The target is an archaeal protein containing a bat-type helix-turn-helix (HTH) domain. Its site lies mainly on β-strands, where hydrophobic side chains sit among charged ones, with loops and helices alongside.

Target sequence: MVVSATIEQSSMMKGAMLFDYVNSAHFMLQEKTLDDNNGLRVLVRMESNDTKRISDIPPESGFTLKRKISATENEALIIGDFVGPLMQMIAQTKNCWLQANSWIDKEKGLHLTIVGTNEALRKYRRKISEVLPPDFGINISKSIKLRHILAPKLSARQSEIITLAVDLGYYEKPRRTTQEEIASIVQLSQGTVAEHLQLAENSVMQSIITQY

Starting minibinder, 64 residues: MSEEEEKVRYFAERYGLEYEEVEEAFELVEKLFKKRGKSINSPFEEAEFMNVVFEILDFLKSKR

Backbone model:
């Protein structure tokens, strides 16, 4: 069973060197642990007053830019390396990883969602307590709600058909379409569409139950 | 037309993006998941994959 924990720190982040360059970082995907388990490589959306300055962030900040994928003046989608106690402890804990509902913010502090087995999260909590003093201002809570990390397993065809059904109002009351109309659009028989919808619906419902 | 090409075309139309932009988003996330290792074969990994793709597509749409 996979569970999550939320780690929050109050707004002490404005003194961190990283926040001389960016206002926030929203972690989207952990790519890998770094060599010697000293941090994580992650896909990140950064908000900044000037995203051209992201390439100038010194490594002493605990961040190293690896790739800028796309950017506007105020937002950038990047791959970068984060080192520091919280990220390092994730890297050093088997069956533990950073979850997308995680961010750091100059004004708001930090919010990390860590997912893993119960054993992994207990090890992570113990490691953090050994590295950070109790008065560091970190609140750790355990959450079992994983709805934002679970989605139904749908084939590309099932995903297409159920999306079309939603868009055309098949699931509305009263329905605004029929399976026959959907079938005509995707060039399948009505019976085939019915089967795909049934399988997709079952997958969605199973995904909902797994979240609880 | 392949199943992958149909999917890319569908999301390109839905997001108002070029086919190549959507294709590159899928390829990027696939590469990142490969580098993560074996955790991708759980329901959590499949959900995370598509959510990350959608966040990238939303970012690309917002640039317009």
């Amino acid at each position: 069973m996979v569970v999550s924990a939320t780690i929050e720190q109050s707004s002490m982040m404005k003194g961190a060197m990283l926040f001389d360059y960016v206002n926030s970082a929203h972690f989207m995907l952990q790519e890998k642990t770094l060599d010697d388990n000293n941090g994580l490589r992650v896909l990140v959306r950064m908000e900044s007053n000037d995203t051209k300055r992201i390439s100038d962030i010194p490594p002493e900040s605990g961040f190293t830019l690896k790739r800028k994928i796309s950017a506007t003046e105020n937002e950038a989608l990047i791959i970068g390396d984060f080192v520091g106690p919280l990220m390092q402890m994730i890297a050093q804990t088997k069956n533990c990883w950073l979850q997308a509902n995680s961010w750091i913010d100059k004004e708001k502090g930090l919010h990390l969602t860590i997912v893993g087995t119960n054993e992994a999260l207990r090890k992570y909590r113990r490691k953090i307590s050994e590295v950070l003093p109790p008065d560091f201002g970190i609140n750790i809570s355990k959450s079992i709600k994983l709805r934002h990390i679970l989605a139904p397993k749908l084939s590309a065809r099932q995903s297409e058909i159920i999306t079309l059904a939603v868009d055309l109002g098949y699931y509305e009351k009263p329905r605004r379409t029929t399976q026959e109309e959907i079938a005509s659009i995707v060039q399948l028989s009505q019976g085939t569409v019915a089967e795909h919808l049934q399988l997709a619906e079952n997958s969605v419902m199973q995904s909902i139950i797994t979240q609880y | 037309m392949s199943e992958e090409e149909e999917k890319v075309r569908y999301f390109a139309e839905r997001y108002g993006l070029e086919y190549e932009e959507v294709e590159e988003a899928f390829e990027l996330v696939e590469k990142l998941f490969k580098k993560r290792g074996k955790s991708i074969n759980s329901p959590f990994e499949e959900a995370e994959f598509m959510n990350v793709v959608f966040e990238i597509l939303d970012f690309l749409k917002s640039k317009r």

At the start, binder helices 2 and 3 cover the target's nonpolar M28, L29, L43, I69 and L77, and reach its acidic E31 and E75. Every structure and every effect on binding described here comes from computation, not experiment. Each design is made from, and compared with, the best so far, called the template.

## Design 1: L32Y

What does L32Y do in binder helix 2?

Result: It is predicted to impair binding severely. Leucine nestles against target L29, E31 and L43, whereas the tyrosine variant cannot be placed reliably. The larger, polar-tipped ring probably fits this spot poorly.

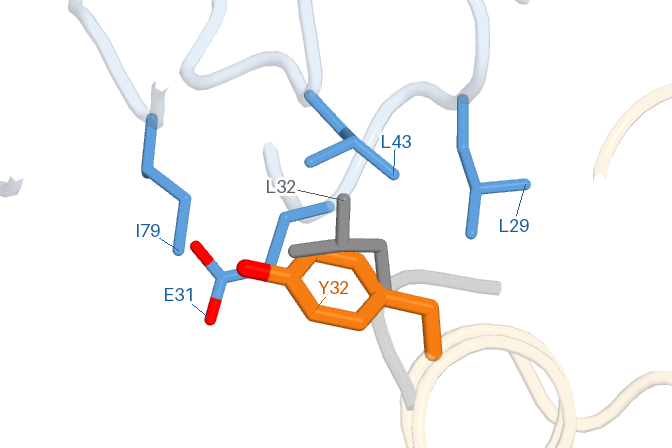
L32Y beside target L29, E31, L43 and I79, with the old side chain gray, the new one orange and target residues blue. Throughout, dashed lines are the polar contacts of just the one model drawn; the text follows the consensus of the predictions, so the two can differ.

## Design 2: R9Q and V52T

How do R9Q in helix 1 and V52T in helix 3 fare together?

Result: The pair outperforms the template in silico, and both carry forward. Position 9 makes no lasting target contact either way. Valine 52 touches target M28 and L29; threonine, similarly shaped but more polar, keeps only L29 as the binder shifts. These contacts do not explain the gain, and neither substitution can be credited alone.

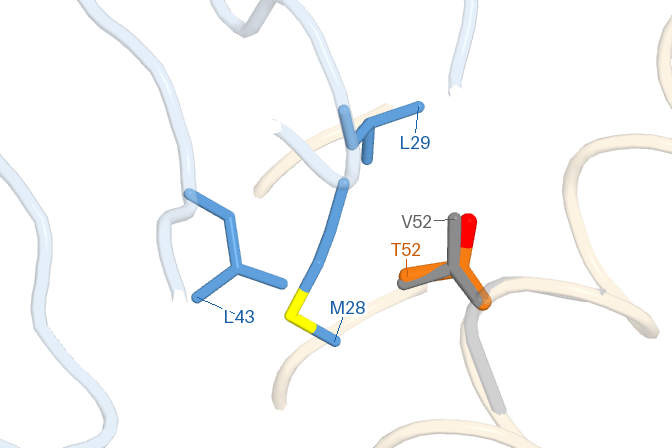
V52T near target M28, L29 and L43, with the old binder overlaid on the new pose.

## Design 3: L28M

What follows from L28M, a swap of hydrophobic residues in helix 2?

Result: It is computed to be strongly unfavorable. Both side chains meet target I69, but the binder moves. Leucine's shape may seat the helix better than flexible methionine does.

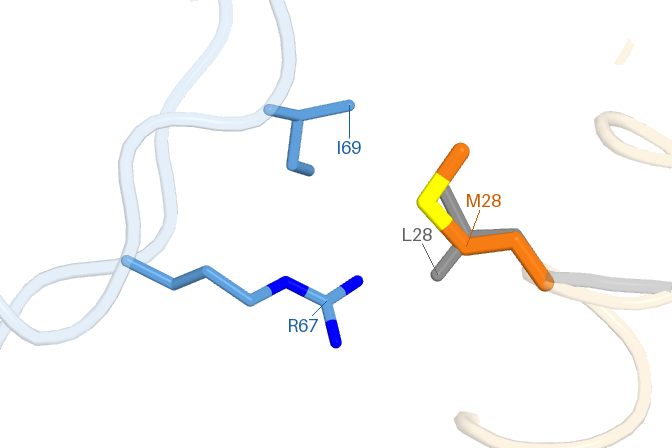
L28M with target R67 and I69, the old binder overlaid on the new pose.

## Design 4: I56T

How does helix 3 respond to I56T?

Result: This design underperforms badly in silico. Isoleucine rests on target L43 and L77, while threonine only grazes M28 and L77. Binder F44 gains target I144 in the shifted pose, apparently too little to replace the lost hydrophobic packing.

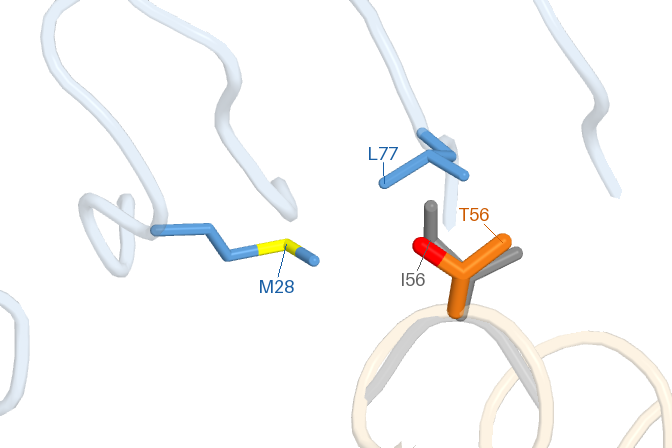
I56T with target M28 and L77, the old binder overlaid on the new pose.

## Design 5: L32R

What if L32R puts a charge on helix 2?

Result: The substitution is predicted to impair binding greatly. Leucine's fit against target L29, E31 and L43 gives way to an uncertain placement. Arginine could in principle pair with E31, but like tyrosine it is probably too large and polar here.

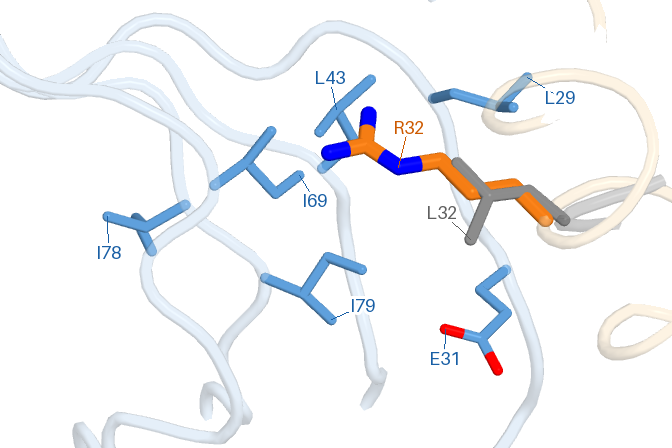
L32R laid onto the earlier pose, near target L29, E31, L43 and I69.

## Design 6: E3F and F11R

What do E3F and F11R bring to helix 1?

Result: Together they are computed to be unfavorable. Neither original residue holds a target contact. Now F3 touches target S184 and R11 forms a salt bridge with target E181, while the repositioned binder also reaches E160, L164 and I185. Added contacts need not make a better interface.

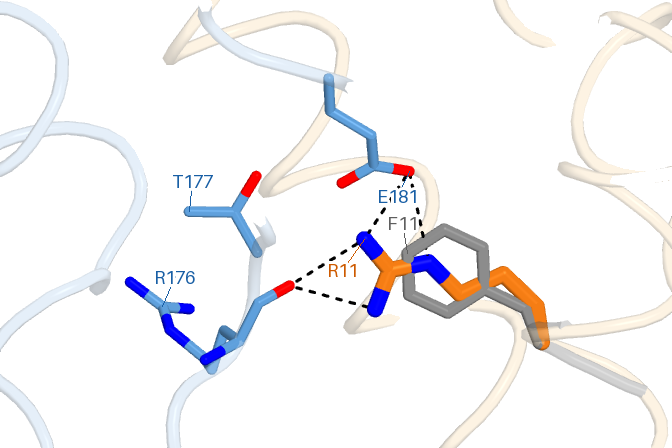
F11R near target R176, T177 and E181, the old binder overlaid on the new pose.

## Design 7: Y10Q

Does removing a helix 1 ring with Y10Q matter?

Result: Predicted binding is essentially unchanged, and the template stays. Neither residue consistently touches the target, which may explain the tolerance. The pose adjusts, adding a backbone hydrogen bond between binder R36 and target E31 without evident benefit.

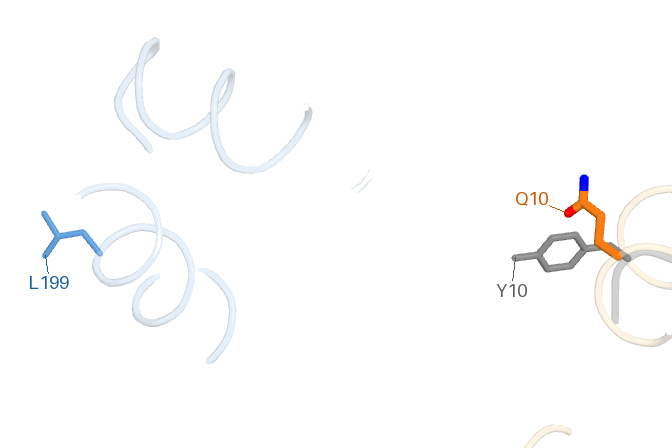
Y10Q shown with target L199.

## Design 8: N51Y

What about adding a ring to helix 3 with N51Y?

Result: It underperforms in silico. Tyrosine leans on target A100, which asparagine only brushes, but the binder shifts and its R36 loses packing against target E31. The local gain may cost more elsewhere.

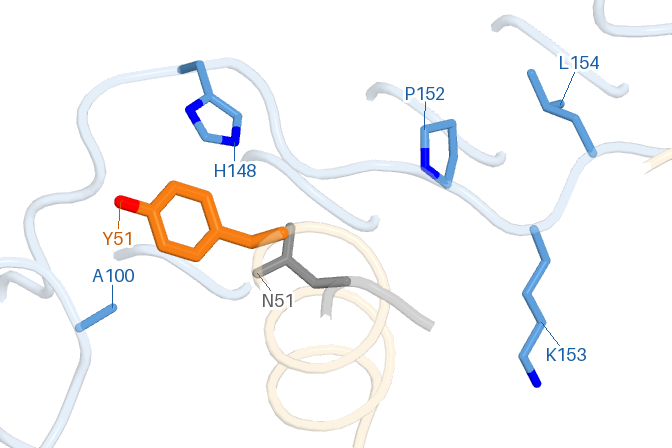
N51Y near target A100, H148, P152, K153 and L154.

## Design 9: E48R

What happens when E48R reverses a charge on helix 3?

Result: The reversal is computed to be highly unfavorable. Glutamate lies against target L29; with arginine, no dependable pose emerges. Either charge or bulk could be responsible.

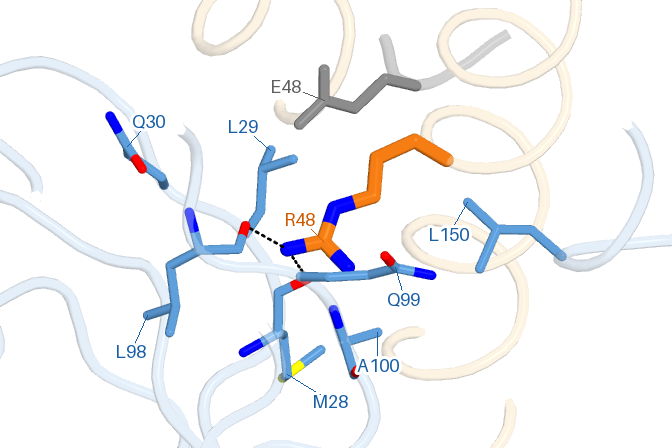
E48R among target residues including M28, L29, Q30 and Q99.

## Design 10: R14L

How does R14L, trading charge for hydrophobicity in helix 1, compare?

Result: It runs about level with the template in silico and is not kept. The pose changes, but neither side chain settles against the target.

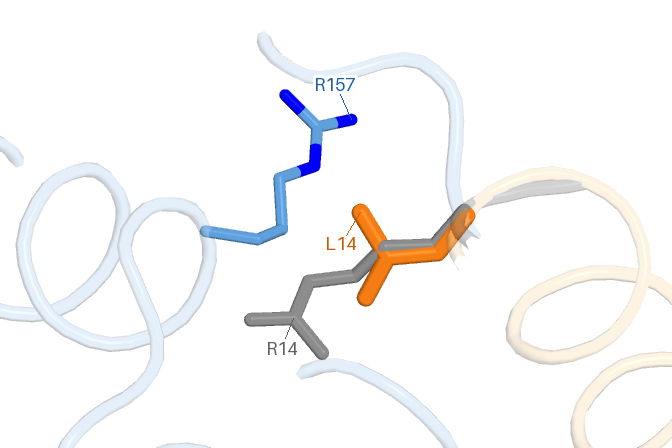
R14L with target R157, the old binder overlaid on the new pose.

## Design 11: L28I and E55R

What comes of combining L28I in helix 2 with E55R in helix 3?

Result: The combination is predicted to impair binding sharply. Position 28 still meets target I69, and position 55 target M28. In the altered pose, binder E24 even gains a salt bridge to target R67, and binder R36 rests against target Q30. The contacts neither explain the loss nor single out a substitution.

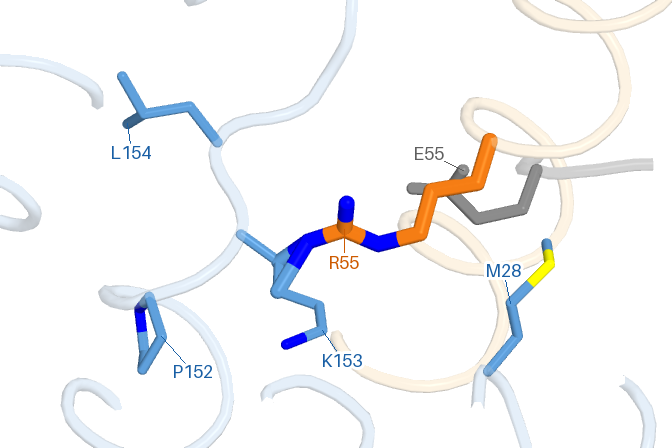
E55R beside target M28, P152, K153 and L154.

## Design 12: F59W

What does a larger aromatic, F59W, do on helix 3?

Result: It underperforms in silico by a wide margin. Both rings touch target R45, S70, E75, A76 and L77, yet the binder is displaced. The site may suit phenylalanine's dimensions more closely.

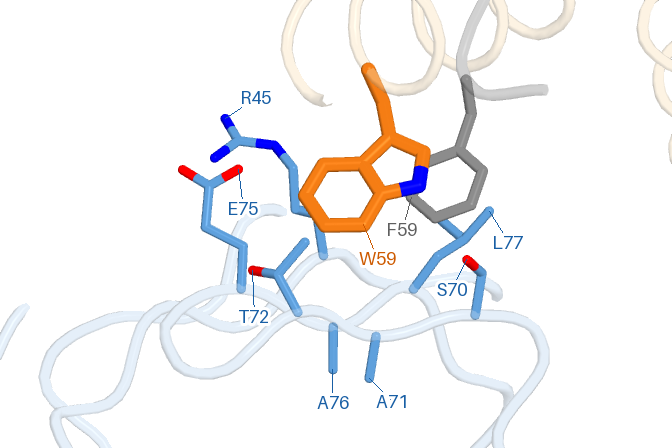
F59W against target residues including R45, S70, E75, A76 and L77.

## Design 13: S62R

How does S62R fare near the end of helix 3?

Result: It is predicted to improve binding and joins the template. Serine scarcely reaches target E75, whereas arginine forms a salt bridge with it, and binder F59 adds target A71 as the pose adjusts. These gains seem to outweigh any repulsion from nearby target R45.

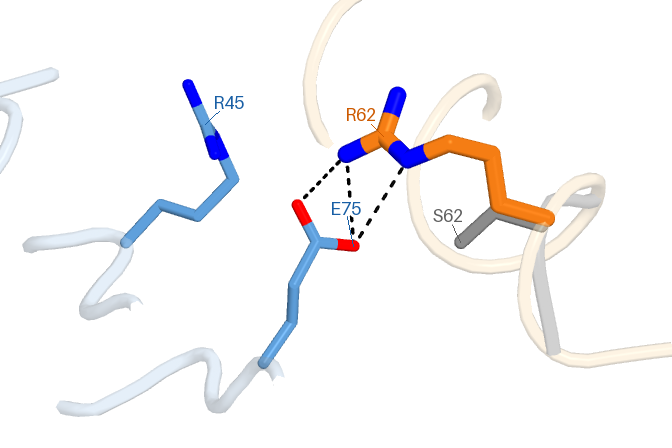
S62R with target R45 and E75, the old binder overlaid on the new pose.

## Design 14: R36V and F44M

What if R36V in helix 2 accompanies F44M in helix 3?

Result: The pair is computed to be very unfavorable. Valine touches target E31 and K32 but cannot reproduce arginine's hydrogen bond to the Q30 backbone. Position 44 exchanges target W97 for T210 as the binder moves. Either loss could matter.

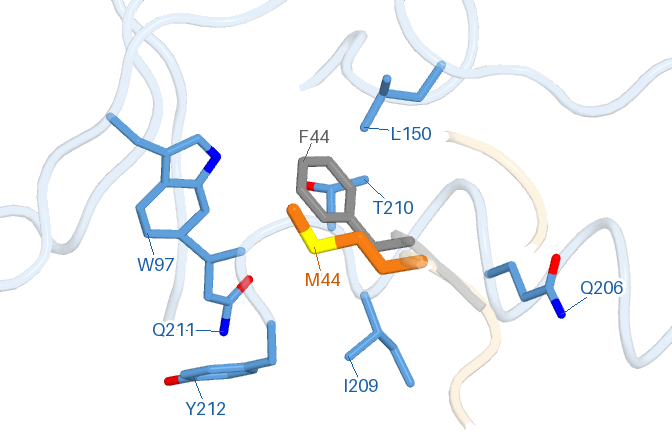
F44M near target residues including W97, L150 and T210.

## Design 15: F59I

And if F59I puts an aliphatic side chain on helix 3?

Result: It is predicted to impair binding. Isoleucine keeps target R45, E75 and L77 and picks up M28 in a shifted pose, but loses S70, A71 and A76. Alongside F59W, this suggests that shape matters beyond hydrophobicity.

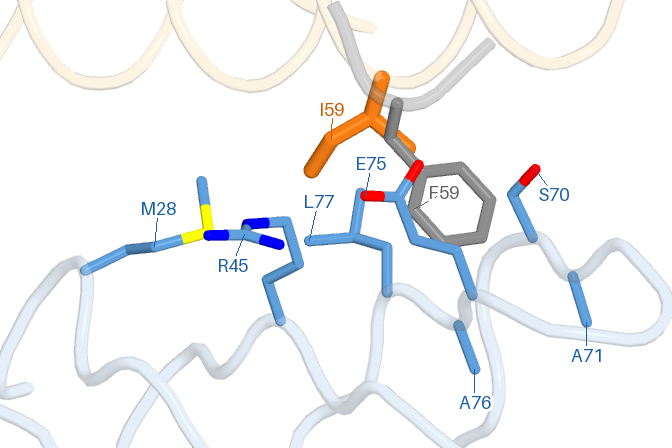
F59I with target M28, R45, S70, A71, E75, A76 and L77.

## Design 16: K35N

What does the shorter, neutral side chain of K35N do in helix 2?

Result: This design outperforms the template in silico and replaces it. Lysine, salt-bridged to target E31 at the start, merely rests against it in the template. Asparagine keeps that contact and adds a hydrogen bond as the binder shifts, plausibly accounting for the gain.

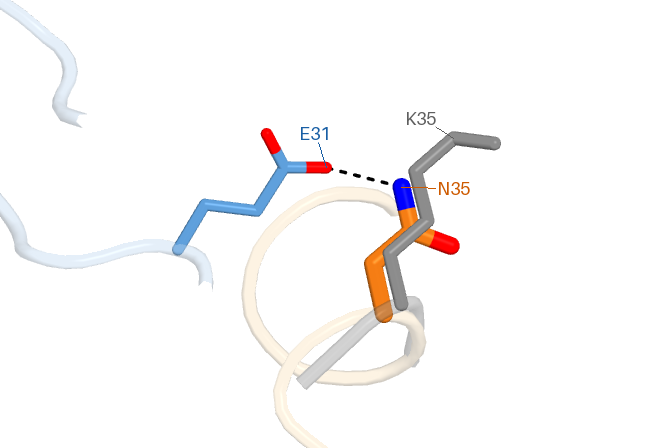
K35N beside target E31.

## What this target wants

The best design overall is design 16, which carries R9Q, K35N, V52T and S62R and far outperforms the start in silico.

Its sequence: MSEEEEKVQYFAERYGLEYEEVEEAFELVEKLFKNRGKSINSPFEEAEFMNTVFEILDFLKRKR

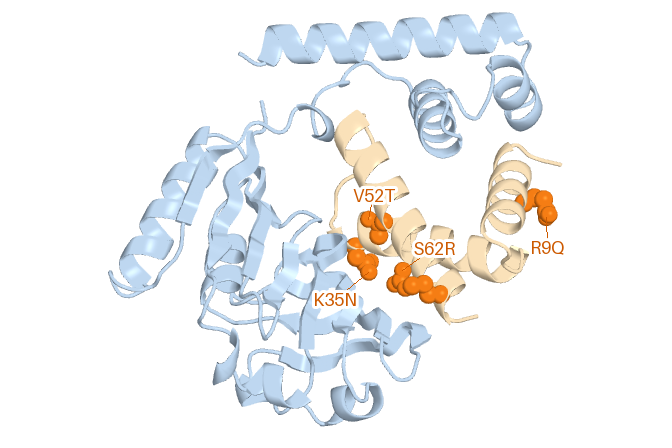
The final complex, with the target pale blue, the binder pale orange and side chains changed from the start as orange spheres.

In this confidently modelled interface, the predictions favor a closely fitted hydrophobic center: binder L28 on target I69, L32 on L29 and L43, I56 on L43 and L77, and F59 spanning S70 and L77. Binder F33, E48 and T52 also gather around target L29, while F44 meets target W97.

At the edges, they favor polar groups of suitable reach: asparagine at binder position 35 for target E31, and arginine at 62 for target E75. Binder R36 and K63 supply hydrogen bonds to the target's Q30 backbone and S70, though neither is tested alone. Binder Y10 and R14, replaceable earlier, now touch target L164 and D167, so that tolerance may no longer hold.

The predictions disfavor larger polar residues at binder position 32, methionine at 28, threonine at 56, arginine at 48, tyrosine at 51, and enlarging or removing the ring at 59. They favor keeping the center's shape and refining its polar rim over simply adding contacts.